Nanobody substitutions against the UPF0102 protein EHM90_02570

Target, EHM90_02570 from a Chloroflexota bacterium: MGDPRHALGRQAERRVASWLSASGWRILAQRNRSGGAEIDVVALDPDRILVAVEVRLRRSGRSGEAVESVRPEKVLRLRTALTAYARVTPIAHHGLRVDLVAVSPGPEPRTWRLRRLPGVDAW

Starting nanobody (VHH): ELQLVESGGGLVQAGGSLTVSCAASGRISSNSAMAWSRQAPGKERELVAGITRSGRTYYADTVKGRFTISRDNAKNTLYLQMNSLKPEDTAMYYCAAIVDVDGSGNDVYIYWGQGTQVTVSG

In silico complex, binder last:
Amino acid sequence: MGDPRHALGRQAERRVASWLSASGWRILAQRNRSGGAEIDVVALDPDRILVAVEVRLRRSGRSGEAVESVRPEKVLRLRTALTAYARVTPIAHHGLRVDLVAVSPGPEPRTWRLRRLPGVDAW
Amino acid sequence: ELQLVESGGGLVQAGGSLTVSCAASGRISSNSAMAWSRQAPGKERELVAGITRSGRTYYADTVKGRFTISRDNAKNTLYLQMNSLKPEDTAMYYCAAIVDVDGSGNDVYIYWGQGTQVTVSG
């Protein structure tokens, strides 16, 4: 039986993947389990950095609210999982990074707002 | 305000060709990224093809070599030429435009159209 929140989260992840592809990223995997954690999107950015993207769905984005900080423990788990992914995946890259993307509805029908915070693993 | 209207869908026989179009009612910067996605009944929406901000095209593996994306900035129109169509290409085709809020590339709005139906028989 499908949980409506799971369906919304999957839609948000697909929107992020589409956005990253349109921005020149190469999507490598979605909902990938490595190193004991699930990574929402694994991608190679245009500078060939291998990135774990954590997607956070928000129900309101009208005010432009700041993207909430992800907990340091989650960031560490995502970085560990990304390292594990990199060891078993033969793709050339120039480093690893964890990014956060907040997804919220836009002010008009069929519009979405996406905000990316790059490099949350270096905070 | 930006609105996207898809057109050109219809019924076509397997092996045939069809072009779908997406007209923007407002102006879209020539540097805005645009894309086509599709959704078959009961299935999840999937990316089909896109044009990046720099003008580079990209395609899903399932359509590479058969589909060609292009844009005409003078007409504010995005096109998808679909050749060698298969029954599995049957879907509602949606146009998207990605508008950069502050020029950083990190804060965008994504606009979607209402879609145009493509049905491939045979």

The site spans a target helix carrying Arg15, Trp19 and Ala22, and a strand running from Trp112 through Arg116. The binder's CDR3 pairs with that strand through backbone hydrogen bonds and covers Trp19, while CDR2 and framework residues meet the helix. Numbering is sequential along each chain. All structures and outcomes here are computed, and none comes from an experiment.

Ala33→Val + Asn106→Tyr ranks worse than the starting sequence. In CDR1, Val33 only grazes target Ala22. In CDR3, Tyr106 keeps the backbone pairing with target Arg116 but trades asparagine's additional hydrogen bond for packing against Arg116 and Pro118. Either substitution could be responsible.

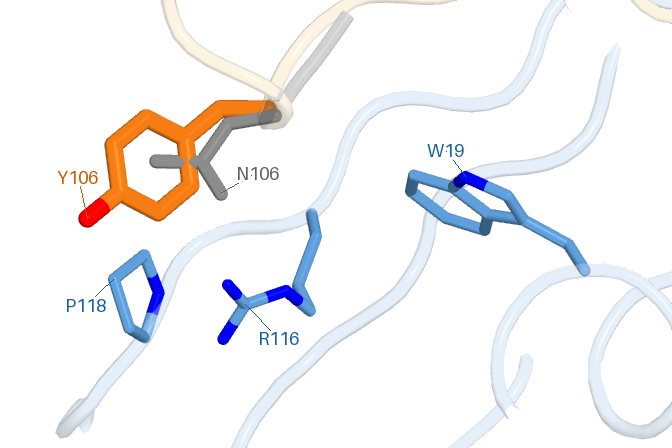
Asn106→Tyr, with the old side chain gray, the new one orange, and target Trp19, Arg116 and Pro118 blue. Throughout, dashed lines are the polar contacts of just the one model drawn; the description keeps to bonds found in a majority of the models.

Ile110→Glu, in CDR3, ranks better and becomes the parent sequence, the basis for subsequent variants. Glutamate gives up packing on target Trp19 but retains the backbone bond to target Trp112 and contact with Leu114, which binder Val108 now also reaches. A negative charge plausibly suits the neighborhood of target Arg15, although no salt bridge appears in this model.

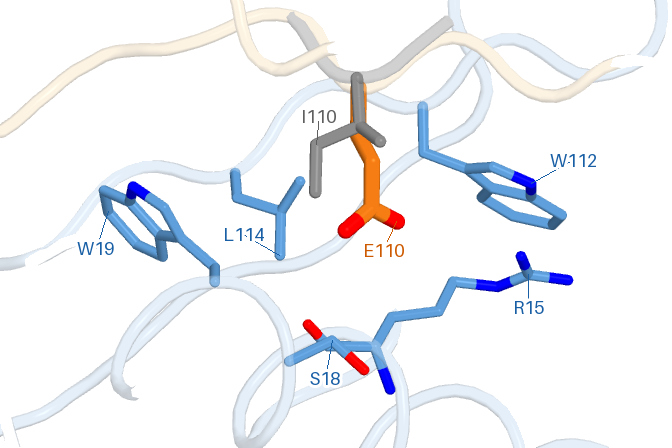
Ile110→Glu among target Arg15, Trp19, Trp112 and Leu114.

Tyr109→Glu is expected to hurt. The parent's CDR3 tyrosine lies against target Pro107, Thr111 and Arg113, whereas glutamate only brushes this patch. Lost ring packing is the likely cost.

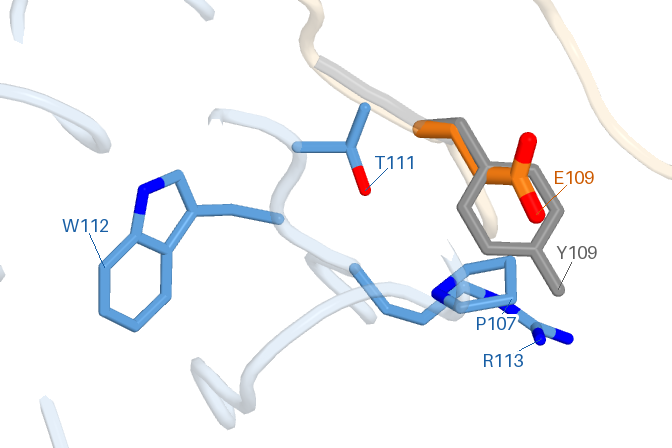
Tyr109→Glu beside target Pro107, Thr111 and Arg113.

Tyr109→Asp also ranks worse. Aspartate forms a salt bridge with target Arg113, but the charge pair apparently cannot make up for the broad surface of the ring.

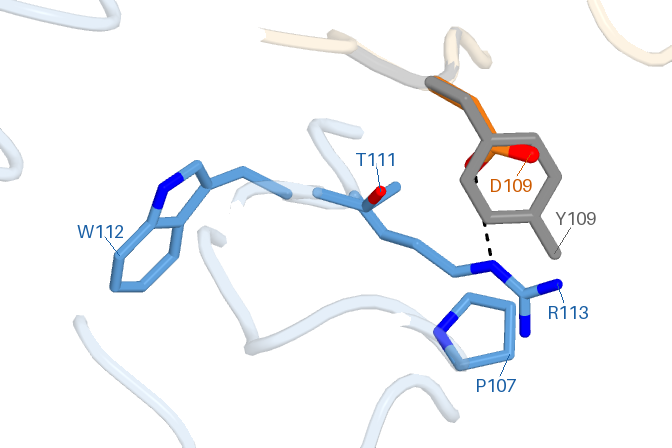
Tyr109→Asp beside target Pro107, Thr111 and Arg113.

Gly105→Leu + Asn106→Tyr ranks about level with the parent sequence, which is retained. CDR3 position 105 skims target Trp19 with either residue. Tyr106 again exchanges a hydrogen bond for packing on target Arg116 and Pro118, and binder Glu110 gains contact with target Arg15, with no evident net benefit.

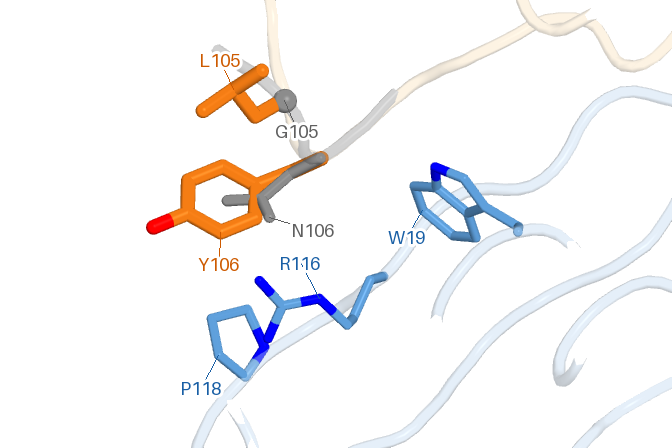
Gly105→Leu + Asn106→Tyr near target Trp19, Arg116 and Pro118.

Arg56→Pro + Tyr109→Lys leaves the ranking about the same and is not kept. In CDR2, proline loses a marginal contact with target Gly24, while Lys109 replaces the tyrosine's packing with glancing contacts to target Trp112 and Arg113. The contacts do not explain why losing the ring is tolerated here.

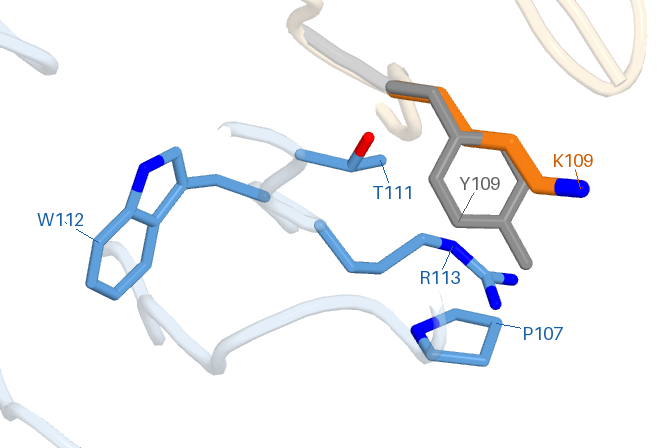
Tyr109→Lys with target Pro107, Thr111, Trp112 and Arg113.

Tyr58→Leu, in CDR2, makes little difference to the ranking, so the parent stands. Leucine still rests on target Ala22 but no longer on Ser21. Binder Glu44 also loses its salt bridge to target Arg10, and binder Thr52 its contact with Ala22, suggesting that these contacts are dispensable.

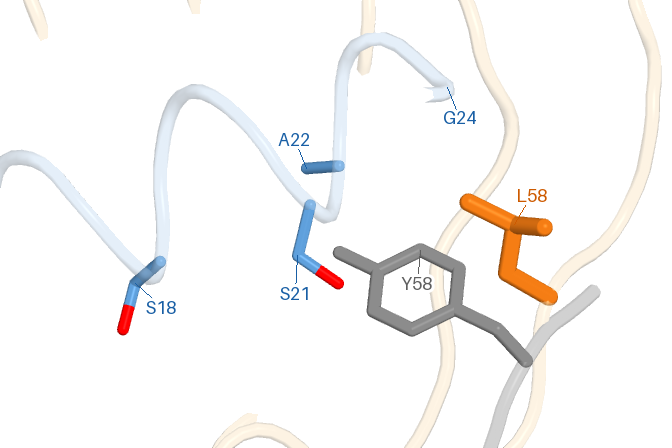
Tyr58→Leu near target Ser18, Ser21 and Ala22.

Gly105→Phe + Val108→Tyr is a far poorer predicted binder. In the parent, Val108 sits against target Trp19 and Leu114 and pairs with the Leu114 backbone. The variant cannot be placed reliably, so its contacts are unknown. The added rings may crowd CDR3, but neither can be blamed alone.

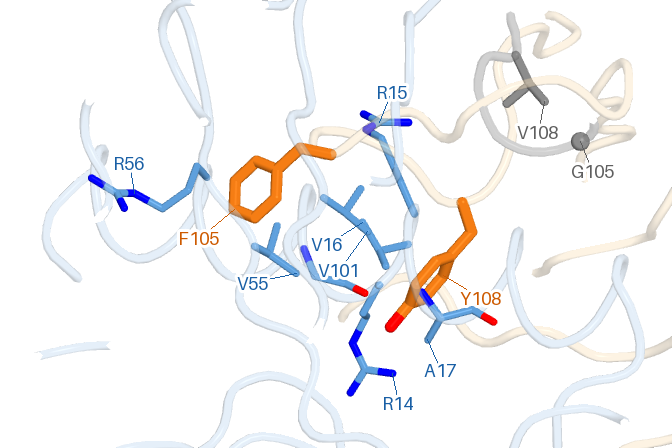
Gly105→Phe + Val108→Tyr laid onto the parent's pose, with target residues including Arg14, Arg15, Val55 and Val101.

Tyr58→Phe ranks about the same and is not adopted. Phenylalanine covers target Ser21 and Ala22 as tyrosine does, so the hydroxyl seems to add little.

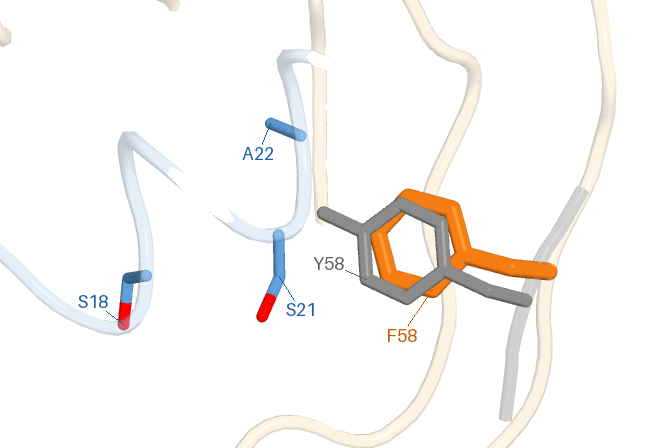
Tyr58→Phe near target Ser18, Ser21 and Ala22.

With Tyr109→Arg, the design ranks worse. Arginine keeps contact with target Arg113 but loses Pro107 and Thr111, and brings like charges together. Both changes may hurt, despite a new contact between binder Glu110 and target Arg15. Lysine was tolerated here, though only tested alongside another substitution.

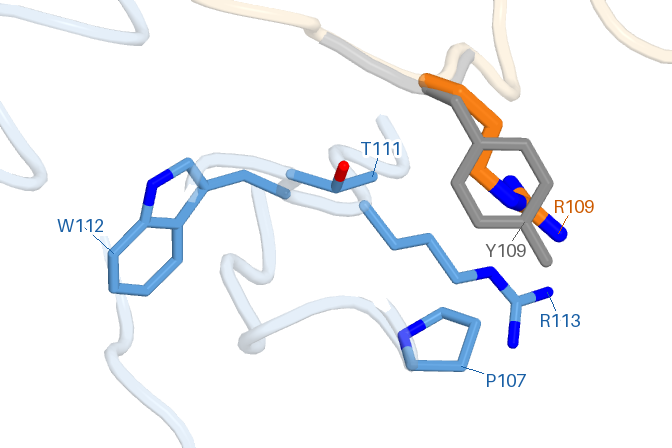
Tyr109→Arg beside target Pro107, Thr111 and Arg113.

Val108→Trp is expected to hurt. Tryptophan preserves the contact with target Trp19 and the backbone bond to Leu114, but neither it nor binder Glu110 now packs against Leu114. Binder Tyr58 also slips off target Ser21. The large ring probably disturbs a fit that suits compact valine.

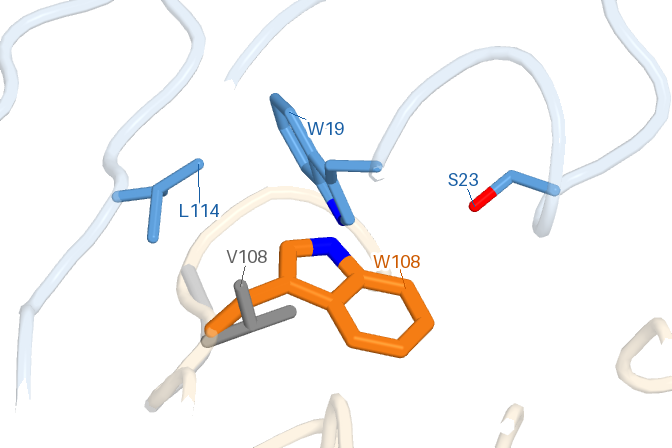
Val108→Trp with target Trp19, Ser23 and Leu114.

Ile98→Tyr gives a better predicted binder and joins Glu110 in the parent sequence. At the start of CDR3, isoleucine touches only target Trp19, whereas tyrosine also reaches Ala22 and Leu114, bridging helix and strand. Binder Thr52 and Asn106 gain packing on target Ser23 and Arg116, respectively. These gains apparently outweigh losses elsewhere, including binder Tyr109's contact with target Thr111 and framework Trp112's backbone pairing with target Arg110.

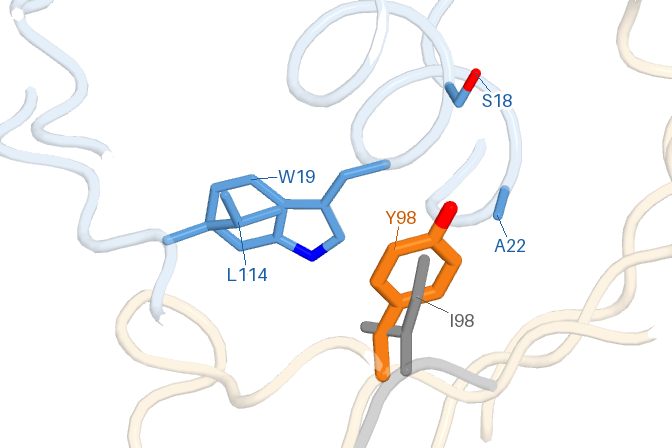
Ile98→Tyr among target Trp19, Ala22 and Leu114.

Asn31→Ile + Tyr58→Asn ranks better, and both substitutions are carried forward. CDR1 position 31 makes no stable target contact before or after. Asn58 replaces packing on target Ser21 with hydrogen bonds to the Ser21 side chain and the backbones of Ser21 and Trp25. An amide suits these polar groups at the helix end, but the pair is not tested separately.

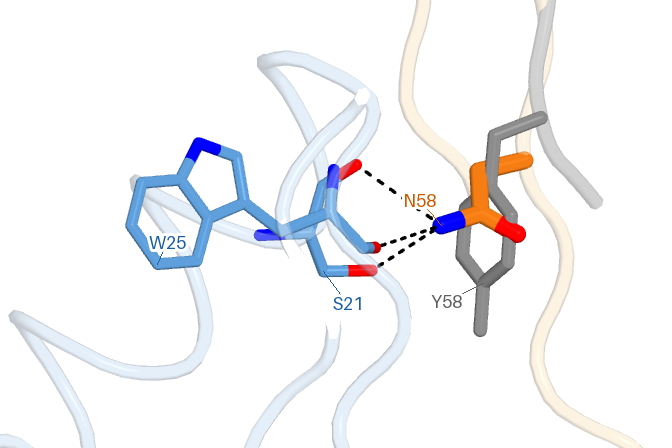
Tyr58→Asn beside target Ser21 and Trp25.

Gly50→Leu, in CDR2, ranks worse. Leucine presses on target Ser21 and Ala22, where glycine hardly reaches Ala22. Binder Asn58 loses its bonds to the target backbone, and binder Thr52 leaves target Ser23. The added bulk seems to displace CDR2, even as contacts with target Arg110 and Thr111 return.

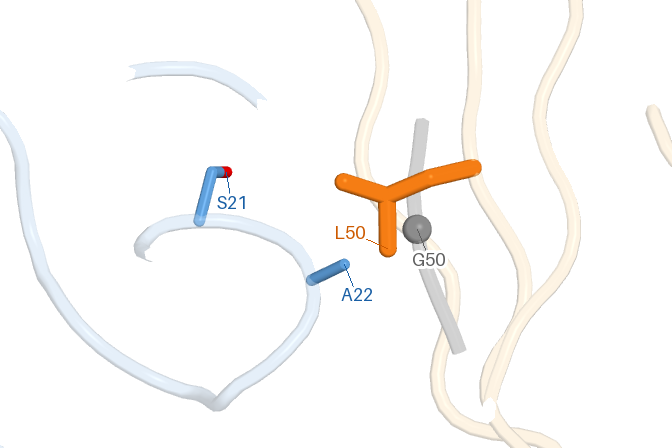
Gly50→Leu beside target Ser21 and Ala22.

Val108→Thr + Glu110→Phe ranks far worse. Both positions keep their backbone pairing, but the more polar Thr108 loses packing on target Leu114. Phe110 trades the current parent's salt bridge to target Arg15 for packing on Arg15, Trp112 and Leu114. Among other shifts, binder Asn58 loses its bond to target Trp25. Either substitution, or both, may account for the drop.

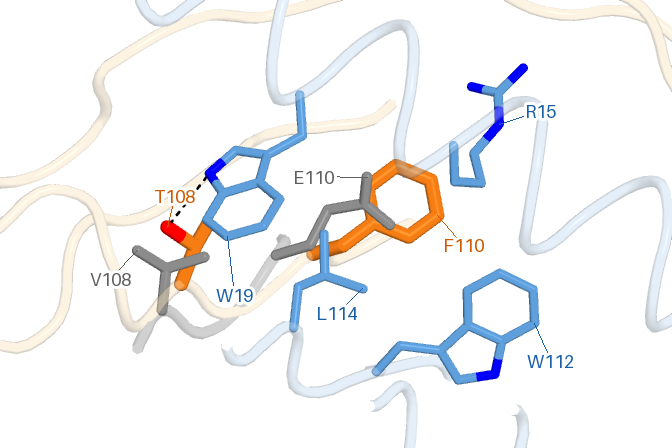
Val108→Thr + Glu110→Phe among target Arg15, Trp19, Trp112 and Leu114.

Asn58→Thr + Asp107→Tyr is expected to be neutral, leaving the parent unchanged. Of asparagine's hydrogen bonds, Thr58 keeps only that to the target Ser21 backbone. In CDR3, Tyr107 replaces a salt bridge to target Arg113 with packing and stays against Arg115. The new packing may offset the lost polar contacts.

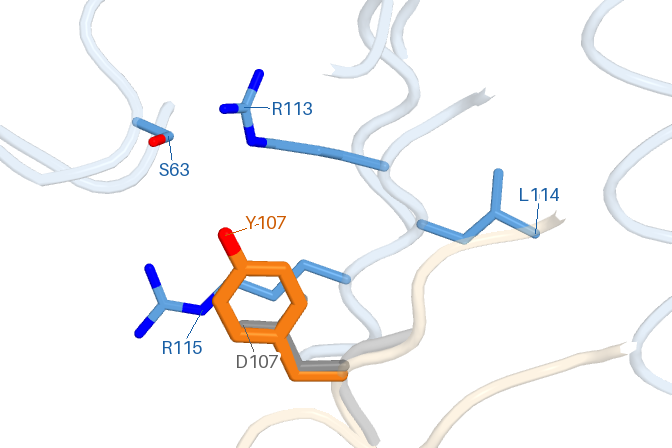
Asp107→Tyr near target Arg113, Leu114 and Arg115.

The best design carries Asn31→Ile + Tyr58→Asn + Ile98→Tyr + Ile110→Glu. It ranks far better than the start, and its interface is predicted with confidence.

Final sequence: ELQLVESGGGLVQAGGSLTVSCAASGRISSISAMAWSRQAPGKERELVAGITRSGRTNYADTVKGRFTISRDNAKNTLYLQMNSLKPEDTAMYYCAAYVDVDGSGNDVYEYWGQGTQVTVSG

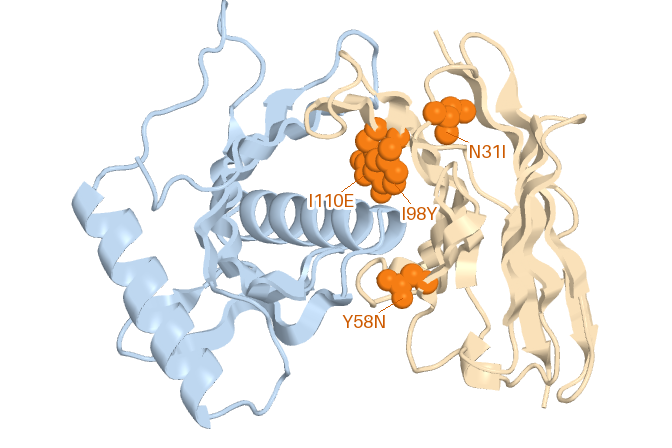
The final complex, with the target pale blue, the binder pale orange and the substituted side chains as orange spheres.

The predictions favor a CDR3 that pairs with the target strand through the backbones of binder positions 106, 108 and 110. On that frame, they prefer tyrosine at 98 to span target Trp19, Ala22 and Leu114, compact hydrophobic valine at 108, and glutamate at 110 facing target Arg15. Tyrosine at 109, against target Pro107 and Arg113, outranks every charged replacement tested alone. Binder position 58 tolerates varied side chains, with hydrogen-bonding asparagine in the best design.

The predictions disfavor bulk at binder positions 50 and 108, and the combination of threonine at 108 with phenylalanine at 110. Larger side chains appear useful where they connect helix and strand, and costly where they unsettle CDR2 or the packing around target Leu114.